# Reading a nanobody interface on polyguluronate lyase

The target, polyguluronate lyase: MTLTRKRGLTAALTATALLVGSMVVGGSGAAAAEPCDYPAQQLDLTDWKVTLPIGSSGKPSEIEQPALDTFATAPWFQVNAKCTGVQFRAAVNGVTTSGSGYPRSELREMTDGGEEKASWSATSGTHTMVFREAFNHLPEVKPHLVGAQIHDGDDDVTVFRLEGTSLYITKGDDTHHKLVTSDYKLNTVFEGKFVVSGGKIKVYYNGVLQTTISHTSSGNYFKAGAYTQANCSNSSPCSSSNYGQVSLYKLQVTHS

The starting nanobody: QVQLVEYGGGSVQAGGYLRLSCVASGSNFSDDLMGWYRQAPGKERELVASILGGLSTVYADSVKGRFTISRDNAKNTVYLQMNSLKPEDTAVYYCAAREWKEPDIYYWGQGTQVTVSS

In silico complex, binder last:
């Protein structure tokens, strides 16, 4: 099925189309159910690209716009079974970037309709990412998974990191900077939010401020998806059945 | 525009219980982050509990184990069951809602008084 119409295409909304078959009208609202073929039909991915755990060693596949709008690759990046969001999966034997030993299926913030990498200053303006996600599955042996991050030109700055049933917000190398809950149950949807303004990062869980982190660098960007914190050197079996998975249901970035 | 109305406040002796409800209109209730806040005289408004979906909850430490937040999406209603009430729970209780696309904008009810006498 190549139902490739994108919502942003605009076409016009126009009544006259009715003679050409249906444009819409009345009861046909039910016939306009959103297709569940591509992640970009569930999330606004205009200003994103995705890095996948497949491709060549040190050079994982990346999908940018406009190809991202009609792209899915099961099981790593696809609409979830309920058609309510997007599944991101990365197995411990997945391909990694040259700068990391860990595999990902993860969105990286872009700008200008996906044409340019996002890169913003922590001290100028206000930069907000709100997301709703759930951790669905953890790798064996080292059950660690990252679901959302702020990264700068050098390193991760702060992330939501699940270790077993303990959900943390990290601060640089301090992976246990703030314990959000020690009783996280897989598949529980939560809302995370980063608000960056005036050299401070405020991190929220379900609307409740968890920590404020001082951060003044430029070159920052948001990430969201699954970044499995295990690989075949520290987890077994070394197979695609051993993986981290995150479902992402809502995603919005604003800069002001 | 979201509108919230709280019900169920009143006076009760310490050790007693109350159940508050908050009816929402004008929003996509099932997607909203719902919460209860309280404000005692001379103090700042503080979180009591929040709920996302049916199971993703946060509670203030002072109420854990005694209070339970829940929601009924069919009735656009969020509840706060308050057990083992203490005099320090005395406050005006406010329902709050926040849509996910407007993460800095909270909608508030007018509040309902809870008074716990010793």
């Amino acid at each position: 099925m190549t139902l490739t119409r994108k919502r942003g295409l605009t076409a016009a909304l126009t009544a006259t189309a009715l003679l050409v078959g249906s444009m819409v009208v009345g009861g046909s609202g039910a016939a306009a159910a959103e297709p569940c073929d591509y992640p970009a039909q569930q999330l606004d991915l205009t200003d994103w690209k995705v890095t996948l755990p497949i491709g060549s060693s040190g050079k994982p596949s990346e999908i940018e716009q406009p190809a991202l709008d009609t792209f899915a690759t099961a099981p790593w990046f696809q609409v979830n079974a309920k058609c309510t969001g997007v599944q991101f999966r990365a197995a411990v034997n997945g391909v990694t970037t040259s700068g990391s030993g860990y595999p990902r299926s993860e969105l990286r913030e872009m700008t200008d309709g996906g044409e340019e990498k996002a890169s913003w200053s922590a001290t100028s303006g206000t930069h907000t990412m709100v997301f709703r996600e759930a951790f669905n599955h953890l790798p064996e042996v080292k059950p660690h998974l990252v679901g959302a991050q702020i990264h700068d030109g050098d390193d991760d700055v702060t992330v939501f990191r699940l270790e077993g049933t303990s959900l943390y917000i990290t601060k640089g190398d301090d992976t246990h900077h703030k314990l959000v809950t020690s009783d996280y149950k897989l598949n529980t949807v939560f809302e995370g939010k980063f608000v960056v303004s005036g050299g401070k990062i405020k991190v929220y869980y379900n609307g409740v401020l968890q920590t404020t982190i001082s951060h003044t660098s430029s070159g920052n960007y948001f990430k969201a998806g699954a970044y499995t914190q295990a690989n075949c050197s520290n987890s077994s079996p070394c197979s695609s059945s051993n993986y981290g998975q995150v479902s992402l249901y809502k995603l919005q970035v604003t800069h002001s | 525009q979201v509108q919230l109305v709280e019900y169920g406040g009143g006076s009760v002796q310490a050790g007693g219980y109350l159940r508050l409800s908050c009816v929402a209109s004008g929003s996509n209730f099932s997607d909203d982050l719902m919460g209860w806040y309280r404000q005692a005289p001379g103090k700042e408004r503080e979180l009591v509990a929040s709920i996302l979906g049916g199971l993703s909850t946060v509670y203030a430490d002072s109420v854990k184990g005694r209070f339970t937040i829940s929601r009924d999406n069919a009735k656009n209603t969020v509840y706060l069951q308050m057990n083992s009430l203490k005099p320090e729970d005395t406050a005006v209780y406010y329902c709050a809602a926040r849509e996910w696309k407007e993460p800095d904008i909270y909608y508030w009810g007018q509040g309902t008084q809870v008074t716990v006498s010793s």

The site is mostly strand surface. Target Val130, Val208 and Tyr205 offer nonpolar patches among the charges of Arg132, Glu191, Lys193 and Lys250, with loop residues Thr188, Val189, Asn206 and Gly207 alongside. All three nanobody binding loops (CDRs) reach it, as does framework Leu47. Numbering runs sequentially along each chain, without an antibody scheme.

Nothing here is measured: the structures are predictions, and each outcome reflects how a model judges the interface. Every candidate mutates the current lead, initially the starting nanobody, and is compared with it.

## The base of CDR3

Problem: What does p.Arg98Ser do near the start of CDR3?

Solution: The candidate ranks worse and is set aside. Arg98 forms a salt bridge with target Glu191, whereas the short, neutral serine holds no lasting contact. Binder Trp100 gains packing on target Phe131, but binder Lys101 loses its backbone hydrogen bond to target Gln252, and binder Pro103 its packing on target Lys193. The charge pair probably helps position the loop.

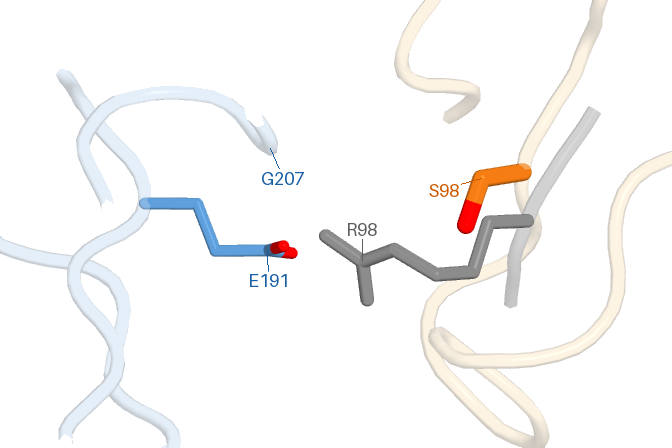
The p.Arg98Ser mutation with target Glu191 and Gly207; close-ups show the old side chain gray, the new one orange and target residues blue. Only one of the repeated predictions is pictured each time, with dashes for its possible hydrogen bonds; the text follows the consensus of the predictions, so the two can differ.

## CDR1 and CDR2 around target Asn206

Problem: How does p.Ser56Thr, an added methyl group in CDR2, fare?

Solution: It is predicted to be severely damaging and is dropped. Ser56 hydrogen-bonds to target Asn206 and to the backbone of target Val189. Threonine keeps a hydroxyl, yet the model cannot place this variant reliably. Its branched side chain may crowd the site or turn the hydroxyl away.

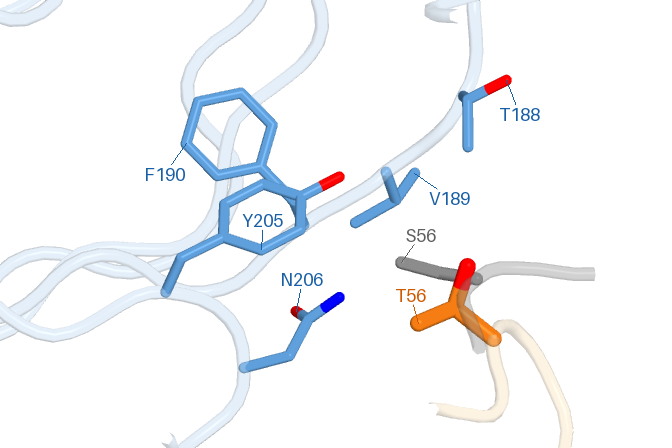
The p.Ser56Thr mutation with target Thr188, Val189, Phe190, Tyr205 and Asn206.

Problem: What follows from p.Leu33Phe in CDR1?

Solution: The result is a far poorer predicted binder, so leucine stays. Leu33 rests against target Asn206, while the phenylalanine variant has no dependable binding arrangement. Both residues are hydrophobic, suggesting that shape matters: a rigid ring may not fit where leucine does.

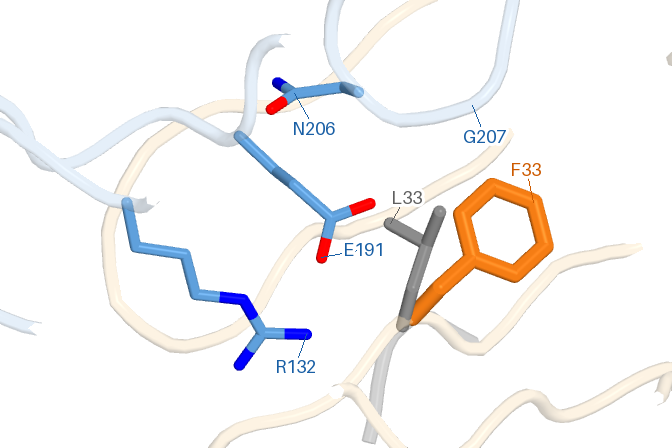
The p.Leu33Phe variant overlaid on the earlier pose, with target Arg132, Glu191, Asn206 and Gly207.

Problem: What if p.Ser56Gly removes that CDR2 side chain altogether?

Solution: This candidate ranks lower and is discarded. Serine's hydrogen bonds to target Val189 and Asn206 vanish, and the nanobody shifts. Binder Leu33, Leu52 and Val58 lose their packing on target Asn206, Phe190 and Tyr205, respectively. Binder Leu55 now leans on target Arg132 and Val189, while binder Arg98 nears the like charge of Arg132. Taken with threonine, this suggests the site needs both the hydroxyl and serine's compact shape.

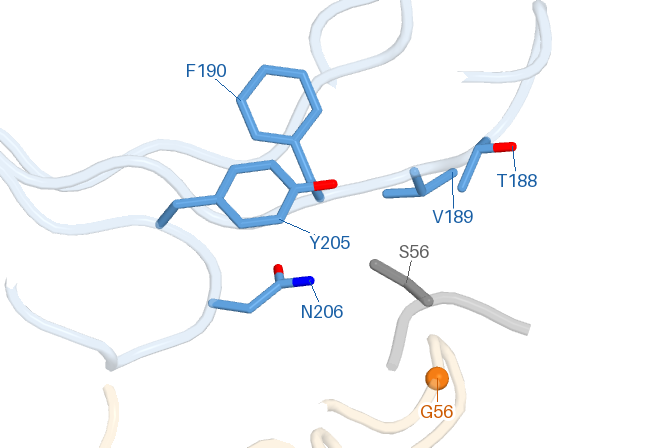
The p.Ser56Gly mutation with target Thr188, Val189, Phe190, Tyr205 and Asn206.

Problem: How does p.Ser50Leu, at the start of CDR2, compare?

Solution: It ranks worse and is not kept. Ser50 hydrogen-bonds to the backbone of target Asn206. Leucine's larger, nonpolar side chain cannot make that bond, a plausible cause, though the variant's placement is too uncertain to show what happens instead.

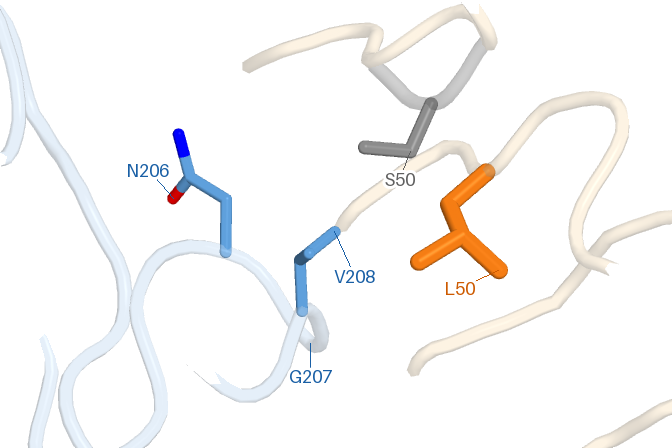
The p.Ser50Leu mutation with target Asn206, Gly207 and Val208.

## The CDR2 turn, CDR1 and CDR3

Problem: What comes of putting a charge in the CDR2 turn with p.Leu55Asp?

Solution: The mutation is predicted to be advantageous, and this candidate becomes the current lead. Leu55 has no persistent target contact, and aspartate only grazes target Thr188. Nearby, binder Leu52 adds packing on target Val189. Aspartate suits exposed turns and may help seat the loop, so the benefit could be indirect.

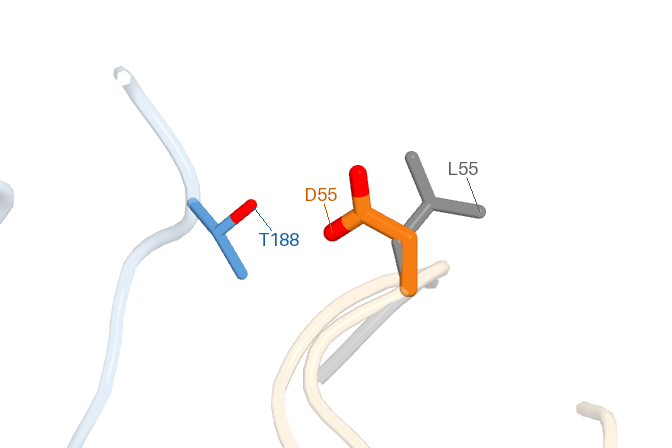
The p.Leu55Asp mutation with target Thr188.

Problem: What happens when p.Ser27Asp in CDR1 accompanies p.Asp104Asn in CDR3?

Solution: The pair ranks better, and both join Asp55 in the current lead. Position 27 makes no regular target contact before or after. At 104, a salt bridge to target Lys193 becomes a hydrogen bond from the neutral amide. Binder Trp100 gains packing on target Phe131, and binder Pro103 packs against target Val130 while giving up its packing on Lys193. Binder Lys101 loses its backbone bond to target Gln252, and binder Arg98 approaches target Arg132. These mixed changes offer no clear explanation, and neither mutation can be credited alone.

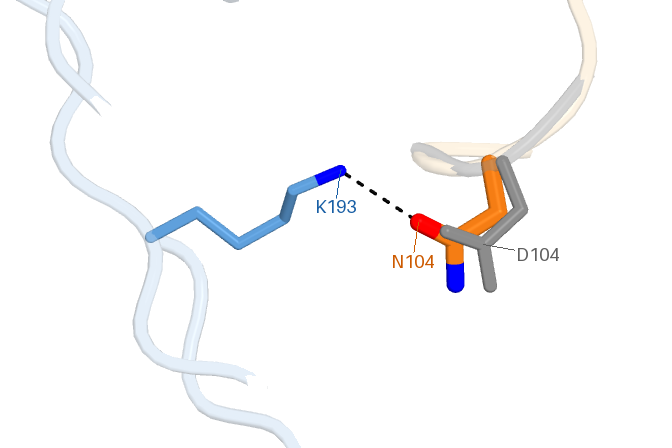
The p.Asp104Asn mutation with target Lys193.

## CDR2 and its CDR1 neighbours

Problem: How do p.Asp55Asn and p.Ser56Thr behave together in CDR2?

Solution: They rank far lower, and neither is retained. In the current lead, Asp55 brushes target Thr188, while Ser56 bonds to the Val189 backbone and to Asn206, here also using a backbone hydrogen bond. The variant yields no trustworthy arrangement. Threonine alone was already very damaging in the earlier prediction, so it is the likelier cause, and Asn55 cannot be judged separately.

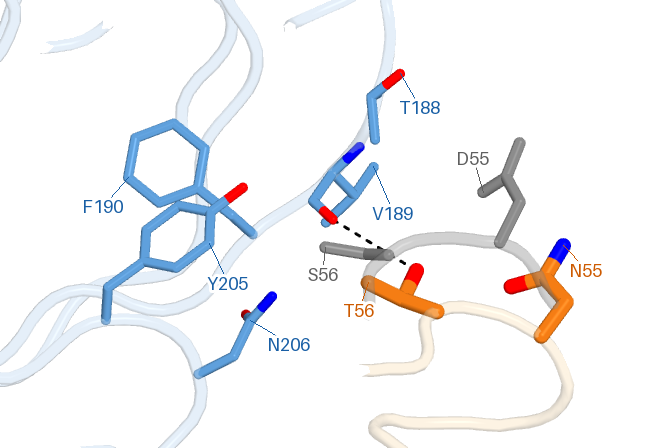
The p.Asp55Asn and p.Ser56Thr mutations with target Thr188, Val189, Phe190, Tyr205 and Asn206.

Problem: What is the effect of p.Leu33Asp, a smaller, charged residue in CDR1?

Solution: The candidate ranks much worse and is left behind. Leucine's packing against target Asn206 gives way to a complex the model cannot resolve with confidence. Burying a carboxylate is costly, especially near an acid such as target Glu191. With phenylalanine also faring badly, the position seems to prefer a medium-sized aliphatic side chain.

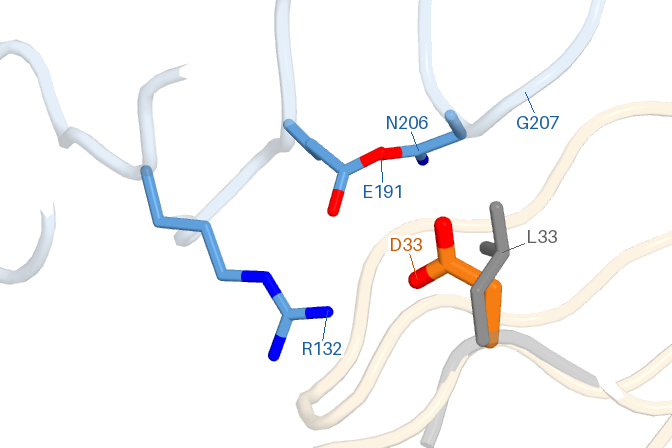
The p.Leu33Asp variant overlaid on the earlier pose, with target Arg132, Glu191, Asn206 and Gly207.

Problem: Where does p.Asp31Gln, also in CDR1, leave the design?

Solution: It gives a much poorer predicted binder, so aspartate remains. Asp31 forms a salt bridge with target Lys250 and a backbone hydrogen bond with target Arg132. Glutamine sustains neither, nor any other target contact. A short acid probably suits this basic patch better than a longer, neutral amide.

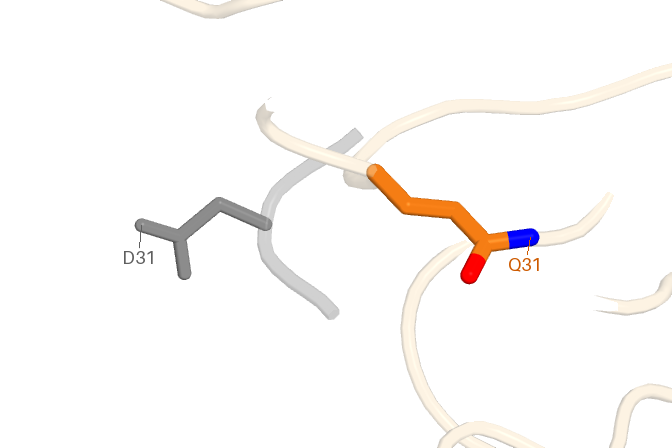
The p.Asp31Gln mutation, with the old binder overlaid on the new pose and no target residue near enough to draw.

Problem: What do p.Asp55Gly and p.Thr57Pro do together in CDR2?

Solution: The combination is predicted to be highly damaging and is dropped. Asp55 and Thr57 only skim target Thr188 and Asn206, respectively, yet the variant has no reliable placement. Glycine loosens a backbone and proline constrains it, so either could disturb binder Ser56 between them. Their effects cannot be separated.

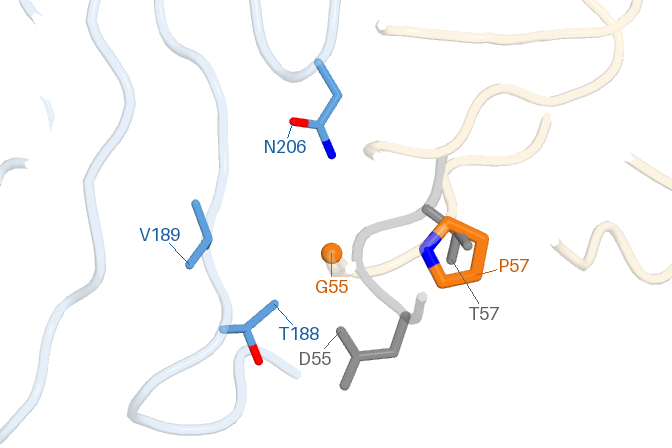
The p.Asp55Gly and p.Thr57Pro variant overlaid on the earlier pose, with target Thr188, Val189 and Asn206.

Problem: How does the interface respond to p.Leu52Glu in CDR2?

Solution: This candidate ranks far worse, leaving the current lead unchanged. Leu52 nestles against target Arg132, Val189, Phe190 and Glu191, whereas the glutamate variant's position is uncertain. Although an acid could in principle pair with Arg132, it would likely sacrifice nonpolar packing and be repelled by Glu191.

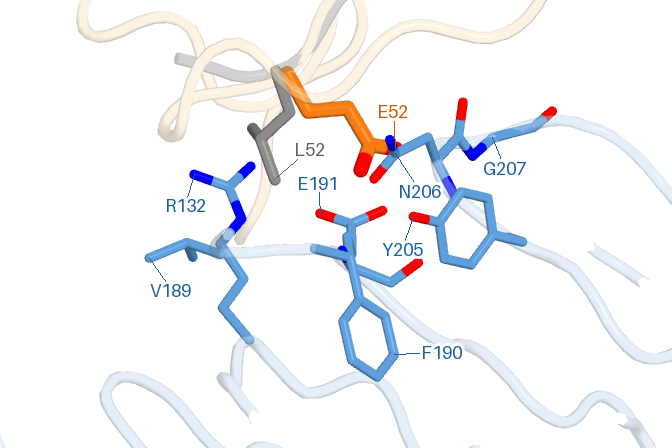
The p.Leu52Glu variant overlaid on the earlier pose, with target Arg132, Val189, Phe190, Glu191, Tyr205, Asn206 and Gly207.

Problem: What about p.Ser56Pro in the same loop?

Solution: It ranks much lower and is discarded. Serine's hydrogen bonds to target Val189 and Asn206 give way to no credible modelled arrangement. Proline has neither a hydroxyl nor a backbone NH to donate. Together, threonine, glycine and proline suggest that this position depends on precise hydrogen-bond geometry.

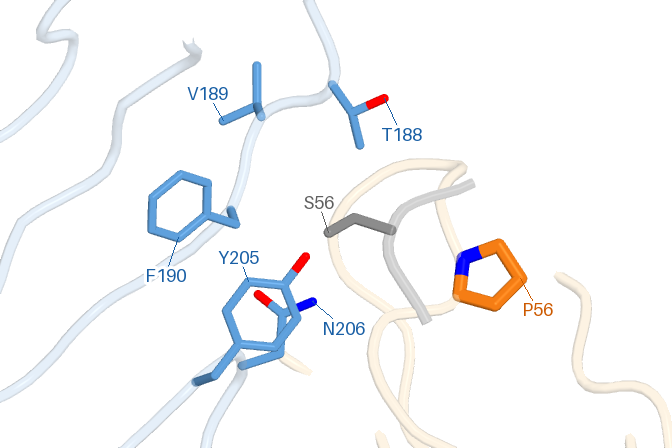
The p.Ser56Pro variant overlaid on the earlier pose, with target Thr188, Val189, Phe190, Tyr205 and Asn206.

## Loop backbones in CDR3 and CDR1

Problem: What does replacing CDR3's proline through p.Pro103Leu do?

Solution: The candidate is a poorer predicted binder, and proline stays. Leucine still packs against target Val130 but lacks proline's backbone hydrogen bond to target Lys193. Binder Asp31 also loses its salt bridge to target Lys250, and binder Tyr106 its hydrogen bond to the backbone of target Gly207. Proline's rigidity may hold CDR3 in a shape that supports these wider contacts.

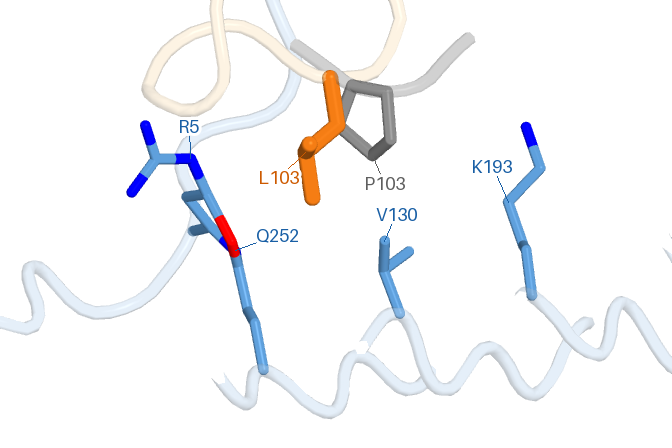
The p.Pro103Leu mutation with target Arg5, Val130, Lys193 and Gln252.

Problem: What results from p.Gly26Ser at the start of CDR1?

Solution: It ranks far higher and is carried forward. Neither glycine nor serine keeps a contact with the target here. The gain at the interface is a backbone hydrogen bond between binder Trp100 and target Gln252. Serine may restrict CDR1 and indirectly influence CDR3, but the contacts do not account for so large an effect.

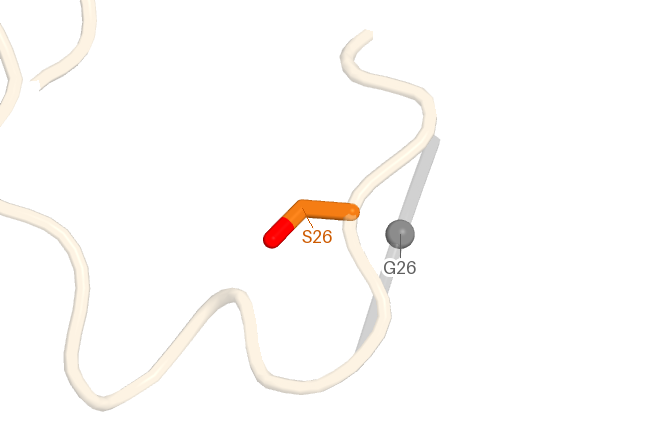
The p.Gly26Ser mutation, with no target residue near enough to draw.

## The whole interface

The best design overall carries p.Gly26Ser, p.Ser27Asp, p.Leu55Asp and p.Asp104Asn. It ranks far above the starting nanobody, with a confidently predicted interface.

Its sequence: QVQLVEYGGGSVQAGGYLRLSCVASSDNFSDDLMGWYRQAPGKERELVASILGGDSTVYADSVKGRFTISRDNAKNTVYLQMNSLKPEDTAVYYCAAREWKEPNIYYWGQGTQVTVSS

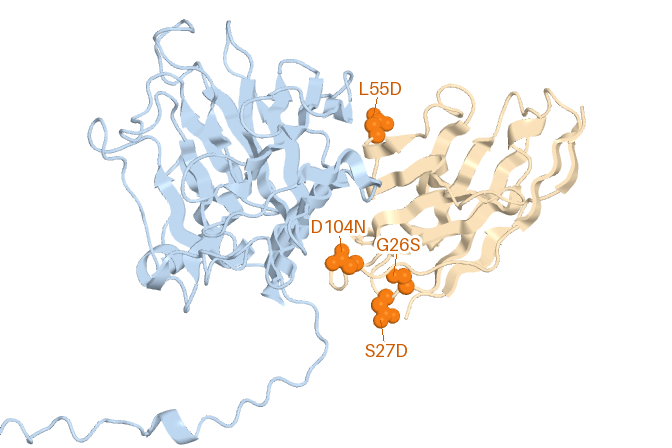
The final complex, with the target pale blue, the binder pale orange and side chains that differ from the start as orange spheres.

## What this target wants

The predictions favor small hydroxyl side chains at binder 50 and 56, bonding to the target's Asn206 and Val189 loops, with leucines at 33 and 52 packing beside them. They favor an acid at 31 facing target Lys250, arginine at 98 facing target Glu191 despite nearby positive charges, and proline at 103 against target Val130 and Lys193.

Binder Trp100 spreads its ring over the target strands around Val130, Arg132 and Gln252, while binder Leu47 and Val58 cover target Val208. These positions are never varied, so their role is inferred from contacts alone.

The predictions disfavor acids at 33 or 52, added bulk at 33 or 50, every tested replacement of Ser56, and Gly55 combined with Pro57. They favor leaving those close contacts intact and tuning the margins with polar residues: Ser26, Asp55, and Asp27 together with Asn104.